A phenylalanine, aromatic and flanked by a methionine, stands out on one helix of the target, a putative sterol carrier protein from Bacillota. Beyond it, the chain turns through a pair of glycines into a short strand and then enters another helix. The binder considered here is a nanobody (VHH) of 121 residues.

Target sequence: MSARDELQELVEKMNANPQHIASEKDRIYQINLEESGPLQIVFKAGQVQVVEGAAPDAEVTLIMNEKNFSKMLKDKLNTTMAFMTGGLKVEGKMGLALKLQEIVKLYQ

Starting nanobody sequence: QWQLVESGGGLVQAGGSLRLSCTASGRSSGIYKDGWYRQTAGNEREWVAFINLAGITNYADSVKGRFTISRDNAKNTVYLQMNSLKPEDTAVYYCARSVLDLEEMYVRTYWGQGTPVTVSS

A model of the two together, with the target as the first chain:
């Protein structure tokens, strides 16, 4: 199962039980997967979807390989440590990466 | 908050060596890492190597074993030693400092102006 498939399963869980995302502001998380290219995790109106491609106006861009993205989706990636050791490249609002990780934890 | 100036680029024959330097000046609070990137015309900037404050390094697969990143903290200078150069290493090389501002929880990357490297066959 690819990391993109894991993301789609998680998104389906979130939309099926949206109580933990209902109060989230509309946001786009830009995810650049080193092996397979850019995708977007889009929170809008209390729902979440995956959109292929890049969002030039995203408030945070996270760049990582698919192994680390799979770890992130399973709440197994220490985001700050990954940034410092090179497993995660970040541009923009790092706090949103931590917010995304907090949301992921609630659906484990 | 940071200004970065690269030097050391130029023309070299395949198999040769160059040493790039990047001198940083400015003031900042936060955690940072330094790196080198390269860019050819019409393509996105490609990461090459990084070094963090603890001296931990990593390299893109395409340069492992040939390139070495290092830092002289006293001179606030980061180096990229490039050995066994190939024509595909031809690019404009940029140094970068990525700073995590802990008060704002924001990462900003500062870039130098670039130094061109040409590797002839």
């Amino acid at each position: 199962m690819s990391a993109r498939d894991e993301l789609q399963e998680l998104v389906e869980k979130m939309n099926a039980n949206p109580q933990h995302i209902a109060s989230e502001k509309d946001r786009i998380y830009q995810i650049n997967l080193e092996e397979s290219g850019p995708l977007q995790i889009v929170f809008k109106a209390g729902q979440v979807q995956v959109v292929e491609g890049a969002a030039p106006d995203a408030e945070v861009t996270l760049i990582m390989n698919e192994k680390n993205f799979s770890k992130m989706l399973k709440d197994k990636l220490n985001t700050t440590m990954a940034f410092m050791t090179g497993g995660l490249k970040v541009e923009g609002k790092m706090g949103l990466a931590l917010k995304l990780q907090e949301i992921v934890k609630l659906y484990q | 908050q940071w200004q970065l100036v690269e030097s050391g680029g130029g023309l070299v024959q395949a198999g040769g060596s160059l040493r790039l330097s990047c001198t940083a000046s400015g003031r900042s609070s936060g955690i940072y890492k330094d790196g080198w990137y390269r860019q050819t015309a019409g393509n996105e900037r490609e990461w090459v190597a990084f070094i963090n404050l603890a001296g931990i390094t990593n390299y893109a697969d395409s340069v492992k074993g040939r390139f070495t990143i290092s830092r002289d903290n006293a001179k606030n200078t980061v180096y990229l030693q490039m050995n066994s150069l190939k024509p595909e290493d031809t690019a404009v090389y940029y140094c970068a400092r990525s700073v995590l501002d802990l008060e704002e929880m924001y990462v900003r990357t500062y870039w130098g102006q670039g130094t061109p490297v040409t590797v002839s066959s």

Every structure and effect comes from a prediction, with nothing measured in the laboratory. A script chooses the mutations, and each variant is made from and compared with the working design, the best one so far. Residues are numbered sequentially along each chain, without an antibody numbering scheme.

The first variant, N58L, replaces the binder's Asn58 in CDR2, which has no assignable contacts because the starting design cannot be placed reliably on the target. It outperforms the start in silico and becomes the working design. Leu58 only grazes target Thr85 and Gly86. A nonpolar side chain may suit this turn better than an amide, although such light contact hardly explains the gain.

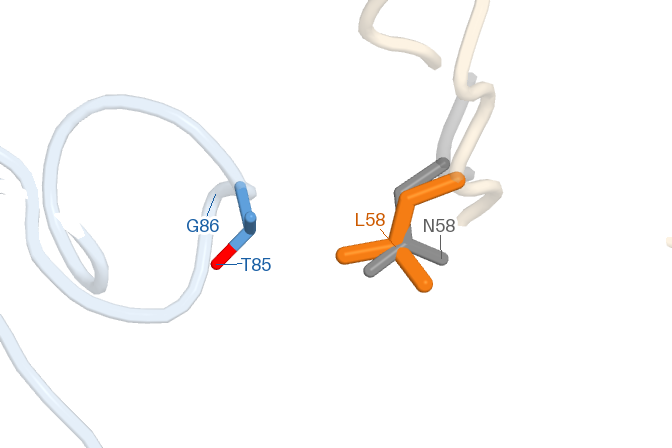
N58L beside target Thr85 and Gly86, with the old side chain in gray, the new one in orange and target residues in blue. In every panel, a dashed line is a polar contact in that particular model; some don't hold up in repeat predictions, and the text doesn't count them.

K33Y+E104T alters two binder loops. Lys33 in CDR1 lies against target Phe83 and hydrogen-bonds to the backbone of Phe83 and Leu88, while Glu104 in CDR3 has no lasting contact. Predicted binding is improved, and both mutations are carried forward. Tyr33 rests against target Phe83 and Lys89, and Thr104 finds no steady partner. Elsewhere, binder Met105 loses a backbone hydrogen bond to target Gly95, and binder Val107 leaves target Met94. Added nonpolar packing at position 33 could account for the gain, but neither mutation is tested alone.

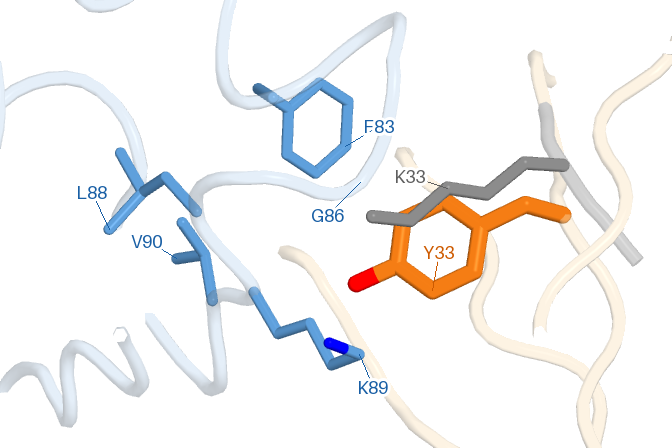
K33Y with target Phe83, Leu88, Lys89 and nearby residues.

In CDR3, L100Y replaces a leucine that touches target Phe83 and Met94. The calculation strongly disfavors this variant, which has no reliable placement on the target. A rigid ring with a polar tip probably fits poorly against these two hydrophobic side chains, and Leu100 stays.

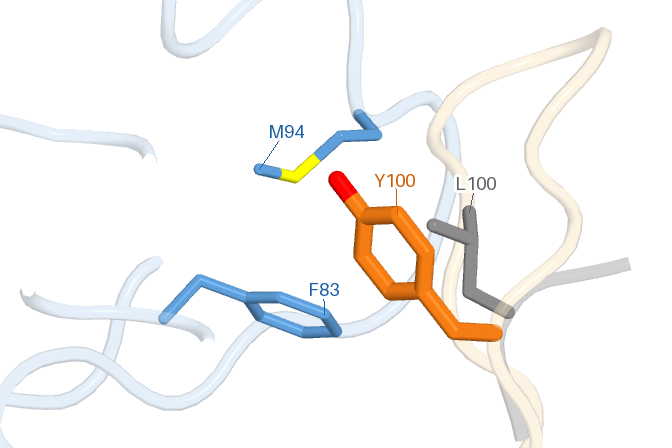
L100Y laid onto the earlier design's pose, near target Phe83 and Met94.

R108N exchanges the binder's Arg108, which only brushes target Glu91, for a shorter, neutral residue. The mutation is expected to hurt and is set aside. Asn108 makes no persistent contact. Opposite charges attract even without close packing, so the loss may reflect a weaker electrostatic pull toward the glutamate.

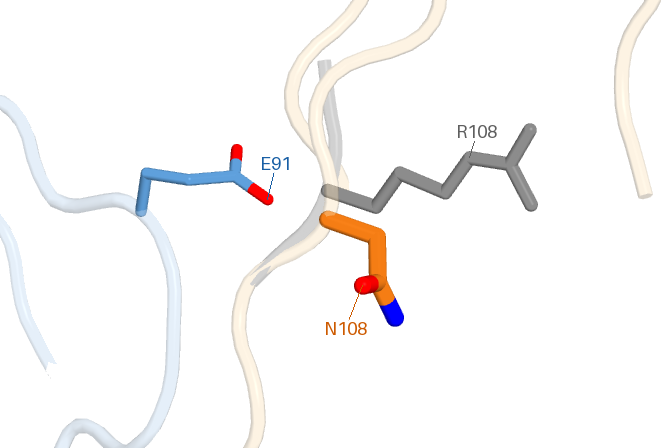
R108N alongside target Glu91.

Y33W enlarges the binder ring that lies against target Phe83 and Lys89. Predicted binding is sharply reduced, and the working design keeps Tyr33. No dependable arrangement of the complex emerges, which suggests that the space beside Phe83 cannot accommodate an indole.

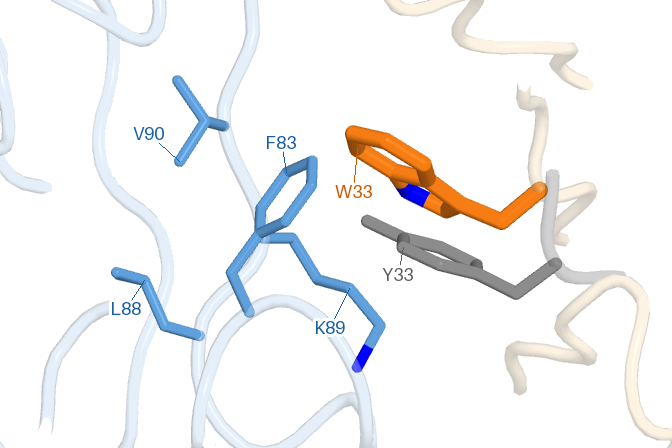
Y33W among target Phe83, Leu88, Lys89 and Val90.

The binder's Asn52, in CDR2, forms a hydrogen bond to the backbone of target Met84, and N52T puts another small polar residue there. This is predicted to be very harmful and is not adopted. The nanobody no longer has a well-defined position. Threonine branches early and holds its polar group closer to the main chain, so it may be unable to reproduce the geometry of the amide's bond.

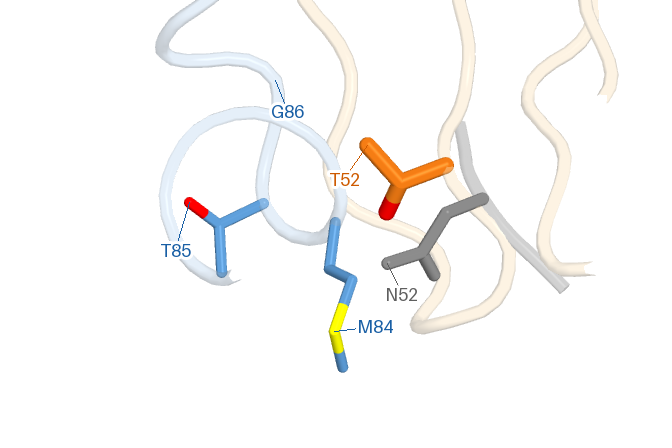
N52T next to target Met84, Thr85 and Gly86.

L100M+Y106R changes two CDR3 residues: Leu100, which meets target Phe83 and Met94, and Tyr106, which covers target Gly92 and Lys93. The pair underperforms by a wide margin and is dropped, with no trustworthy complex to inspect. Methionine is more flexible than leucine, and arginine would bring positive charge near Lys93. Either could be costly, and their effects cannot be separated.

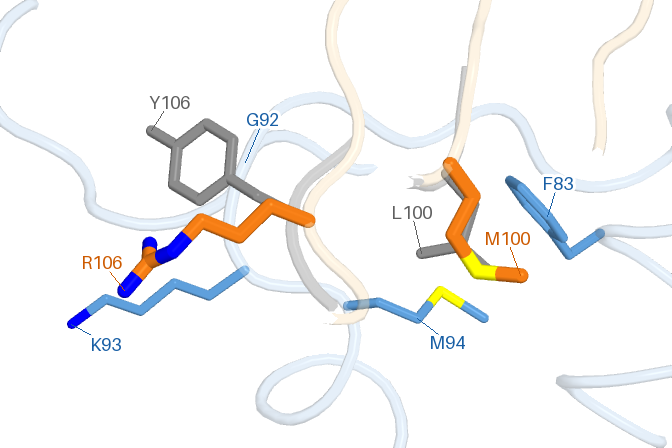
L100M+Y106R superimposed on the earlier design's pose, with target Phe83, Gly92, Lys93 and Met94.

M105W places a large aromatic group at a binder position whose backbone is hydrogen-bonded to that of target Met94. Predicted binding is essentially unchanged, so Met105 remains. Trp105 preserves the bond and also leans on Met94, to no evident benefit. The useful interaction here seems to belong to the main chain.

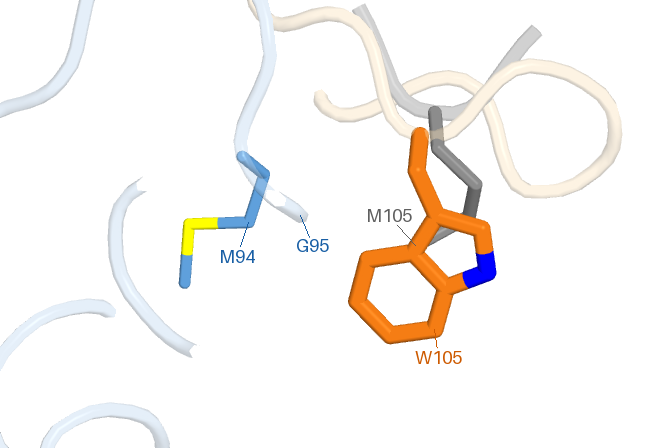
M105W near target Met94 and Gly95.

F50M acts on the binder's Phe50, a CDR2 residue lying over target Thr85 and Gly86. The variant is heavily disfavored and is discarded, and its position on the target becomes uncertain. Because glycine leaves the backbone exposed, a flat, nonpolar ring may cover this turn in a way that a flexible chain cannot.

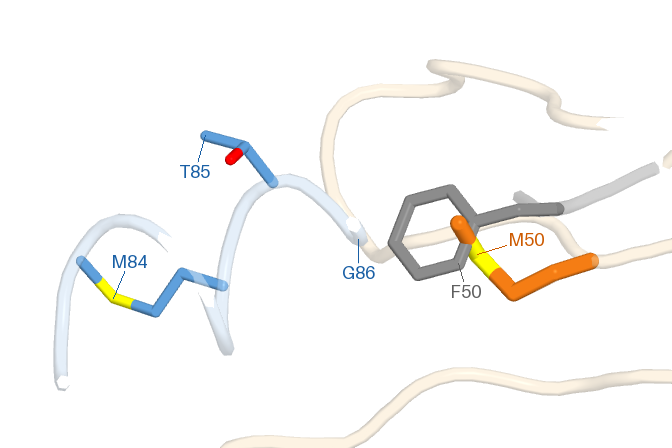
F50M with target Met84, Thr85 and Gly86.

Y33L trades the binder's tyrosine, in contact with target Phe83 and Lys89, for a smaller aliphatic residue. It greatly outperforms the working design in silico and takes its place. Leu33 sits against target Phe83 and Met84, and binder Ile56 gains contact with target Thr85. Leucine plausibly matches the hydrophobic pair on the helix better than lysine or a large ring does, letting CDR2 settle alongside.

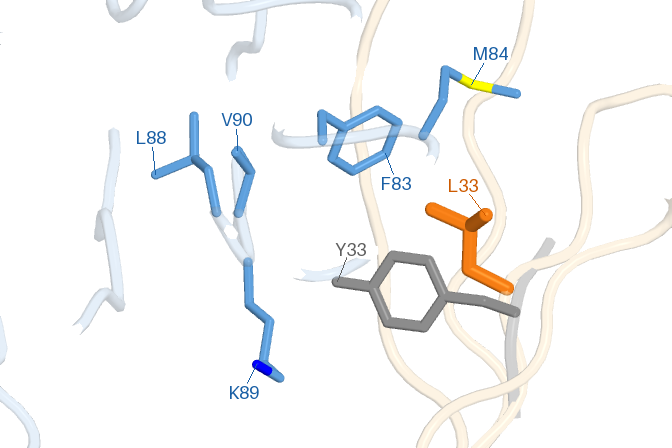
Y33L amid target Phe83, Met84, Leu88, Lys89 and Val90.

L33I+V107S changes that leucine, now against target Phe83 and Met84, together with the binder's Val107, which touches target Phe83 and Val90 and shares a backbone hydrogen bond with Gly92. Predicted binding falls steeply, and neither mutation is kept. No reliable binding mode remains. Serine would remove nonpolar surface from beside Phe83, while isoleucine's earlier branch might spoil the fit at position 33. The damage cannot be assigned to one of them.

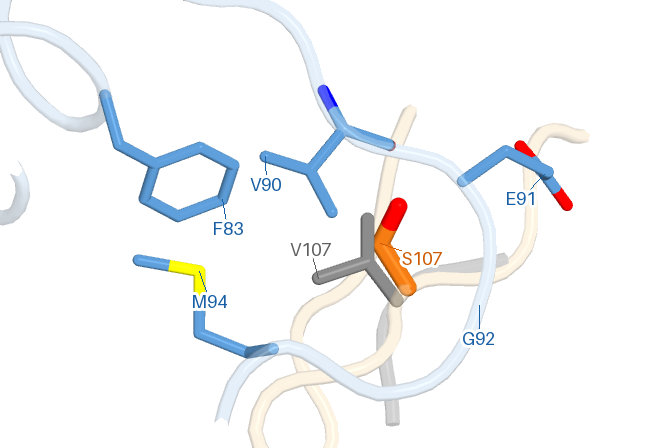
V107S laid onto the earlier design's pose, with target Phe83, Val90, Gly92 and their neighbors.

In the current working design, Phe50 spans target Met84, Thr85 and Gly86, and F50L removes its ring while keeping the position hydrophobic. The mutation is expected to hurt considerably and is rejected. Leu50 reaches only Gly86, and binder Leu33 loses both Phe83 and Met84. Binder Trp47 gains a hydrogen bond to target Glu34 and binder Leu100 gains contact with target Met94, but these do not compensate. The phenyl ring thus appears to support packing beyond its own contacts.

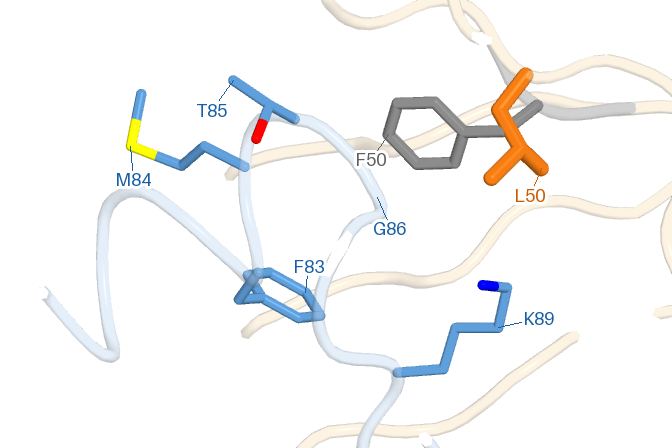
F50L facing target Phe83, Met84, Thr85, Gly86 and Lys89.

N52E+Y106Q replaces the binder's Asn52, bonded to the backbone of target Met84, and its Tyr106, which lies along target Gly92 and Lys93. The calculation strongly disfavors the combination, and the working design stands. The variant cannot be positioned with confidence. Charged glutamate cannot donate a hydrogen bond as asparagine can, and glutamine lacks tyrosine's broad face. The earlier N52T result makes position 52 a plausible cause, but the share due to position 106 is unknown.

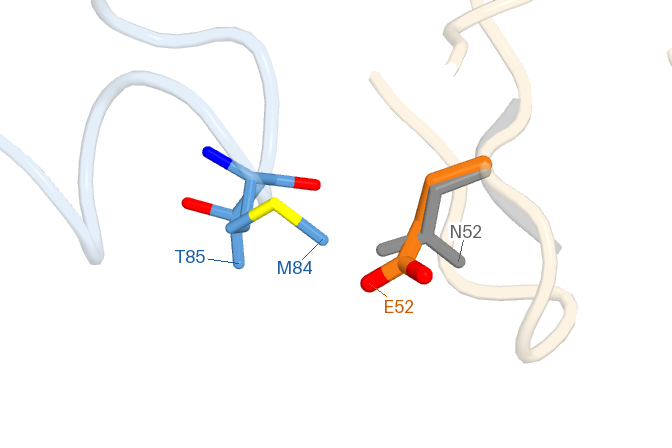
N52E superimposed on the earlier design's pose, beside target Met84 and Thr85.

M105L revisits the binder residue that pairs, backbone to backbone, with target Met94. It is predicted to be harmless but offers no advantage, and it is not carried forward. Leu105 makes the same hydrogen bond. Methionine, tryptophan and leucine all fare similarly here, as would be expected if the side chain contributes little.

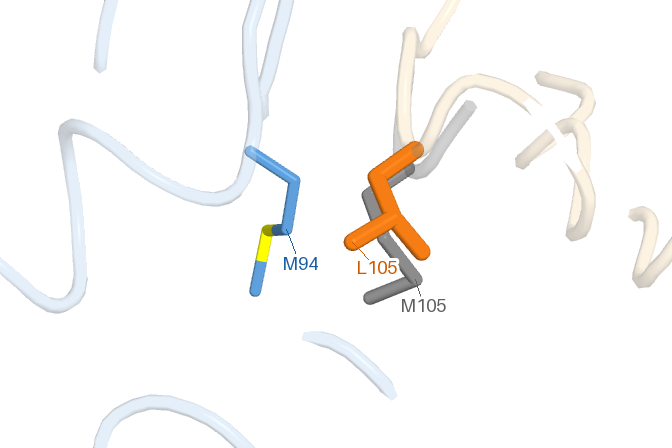
M105L next to target Met94.

In CDR1, I31P substitutes proline for an isoleucine that rests on target Met84. The variant underperforms severely in silico, so Ile31 is retained. No convincing complex is obtained. Proline restricts the backbone and lacks an amide hydrogen, so it may reshape the loop that carries Leu33 as well as removing isoleucine's own contact.

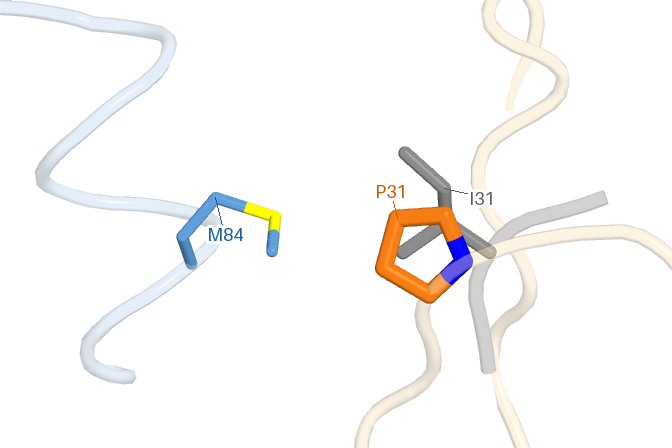
I31P alongside target Met84.

Y32F removes the hydroxyl from the binder's Tyr32, which has no consistent contact with the target. Predicted binding is about the same, and the tyrosine stays. Phe32 likewise finds no partner, which probably explains the tolerance. Binder Leu33 loses its contact with target Met84 in this model, without an apparent cost.

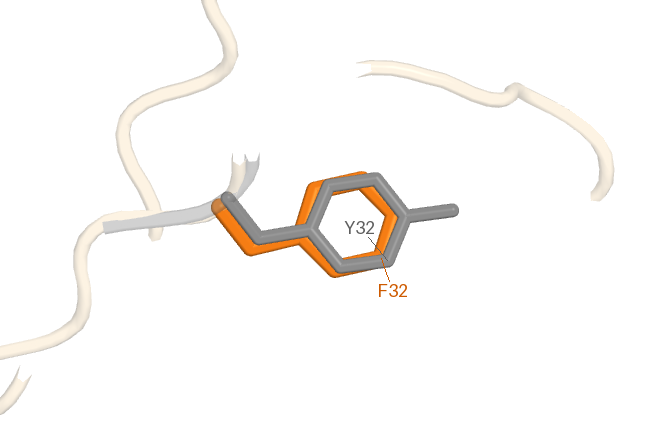
Y32F, with no target residue close enough to be drawn.

F50Y adds a hydroxyl to the binder ring that covers target Met84, Thr85 and Gly86. The mutation is predicted to be highly harmful, and Phe50 is kept. The nanobody again lacks a settled position. The hydroxyl may crowd the interface or be buried without a partner. Together with the methionine and leucine variants, this suggests a need for both the shape and the nonpolar character of phenylalanine.

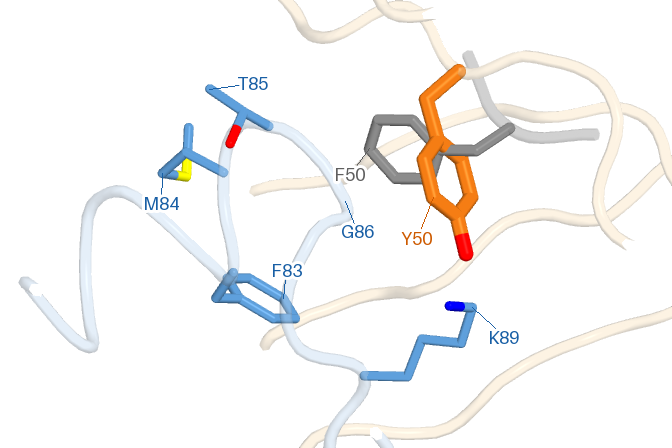
F50Y with target Phe83, Met84, Thr85, Gly86 and Lys89.

The best design overall is the one produced by Y33L, which differs from the start by K33L+N58L+E104T. Its predicted binding is far better than that of the starting nanobody, although the modelled interface is only moderately certain.

Final nanobody sequence: QWQLVESGGGLVQAGGSLRLSCTASGRSSGIYLDGWYRQTAGNEREWVAFINLAGITLYADSVKGRFTISRDNAKNTVYLQMNSLKPEDTAVYYCARSVLDLETMYVRTYWGQGTPVTVSS

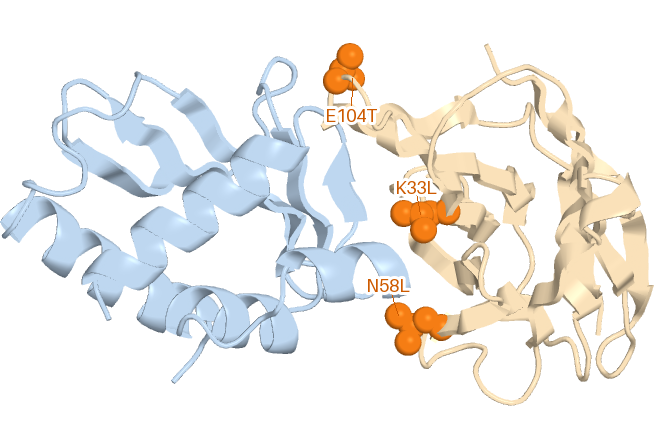
The whole final complex, with the target in pale blue, the binder in pale orange and the side chains that differ from the start as orange spheres.

Against this target, the predictions favor a binder that surrounds the helix residues Phe83 and Met84 with medium-sized aliphatic side chains. Binder Leu33 touches both, Ile31 meets Met84, and Leu100 and Val107 close around Phe83. In CDR2, they favor phenylalanine at position 50, lying across target Met84 to Gly86, and asparagine at position 52 for its bond to the Met84 backbone. Leucine is preferred to asparagine at position 58, beside target Gly86. Binder Ile56 and Trp47 add contacts with target Thr85 and Lys89, respectively, though neither is varied.

Along the target's strand and the residues after it, the modelled interface relies largely on hydrogen bonds from CDR3: binder Met105 and Val107 pair with the backbone of target Met94 and Gly92, and binder Thr109 bonds to target Glu91. Arginine is favored over asparagine at binder position 108, near that glutamate. Tyr106 and Val107 seem worth keeping, although each is changed only alongside another residue. Binder positions 32 and 105 tolerate the substitutions tried. The calculations argue against tryptophan at 33, tyrosine at 100, proline at 31, and even conservative-looking replacements of Phe50 or Asn52.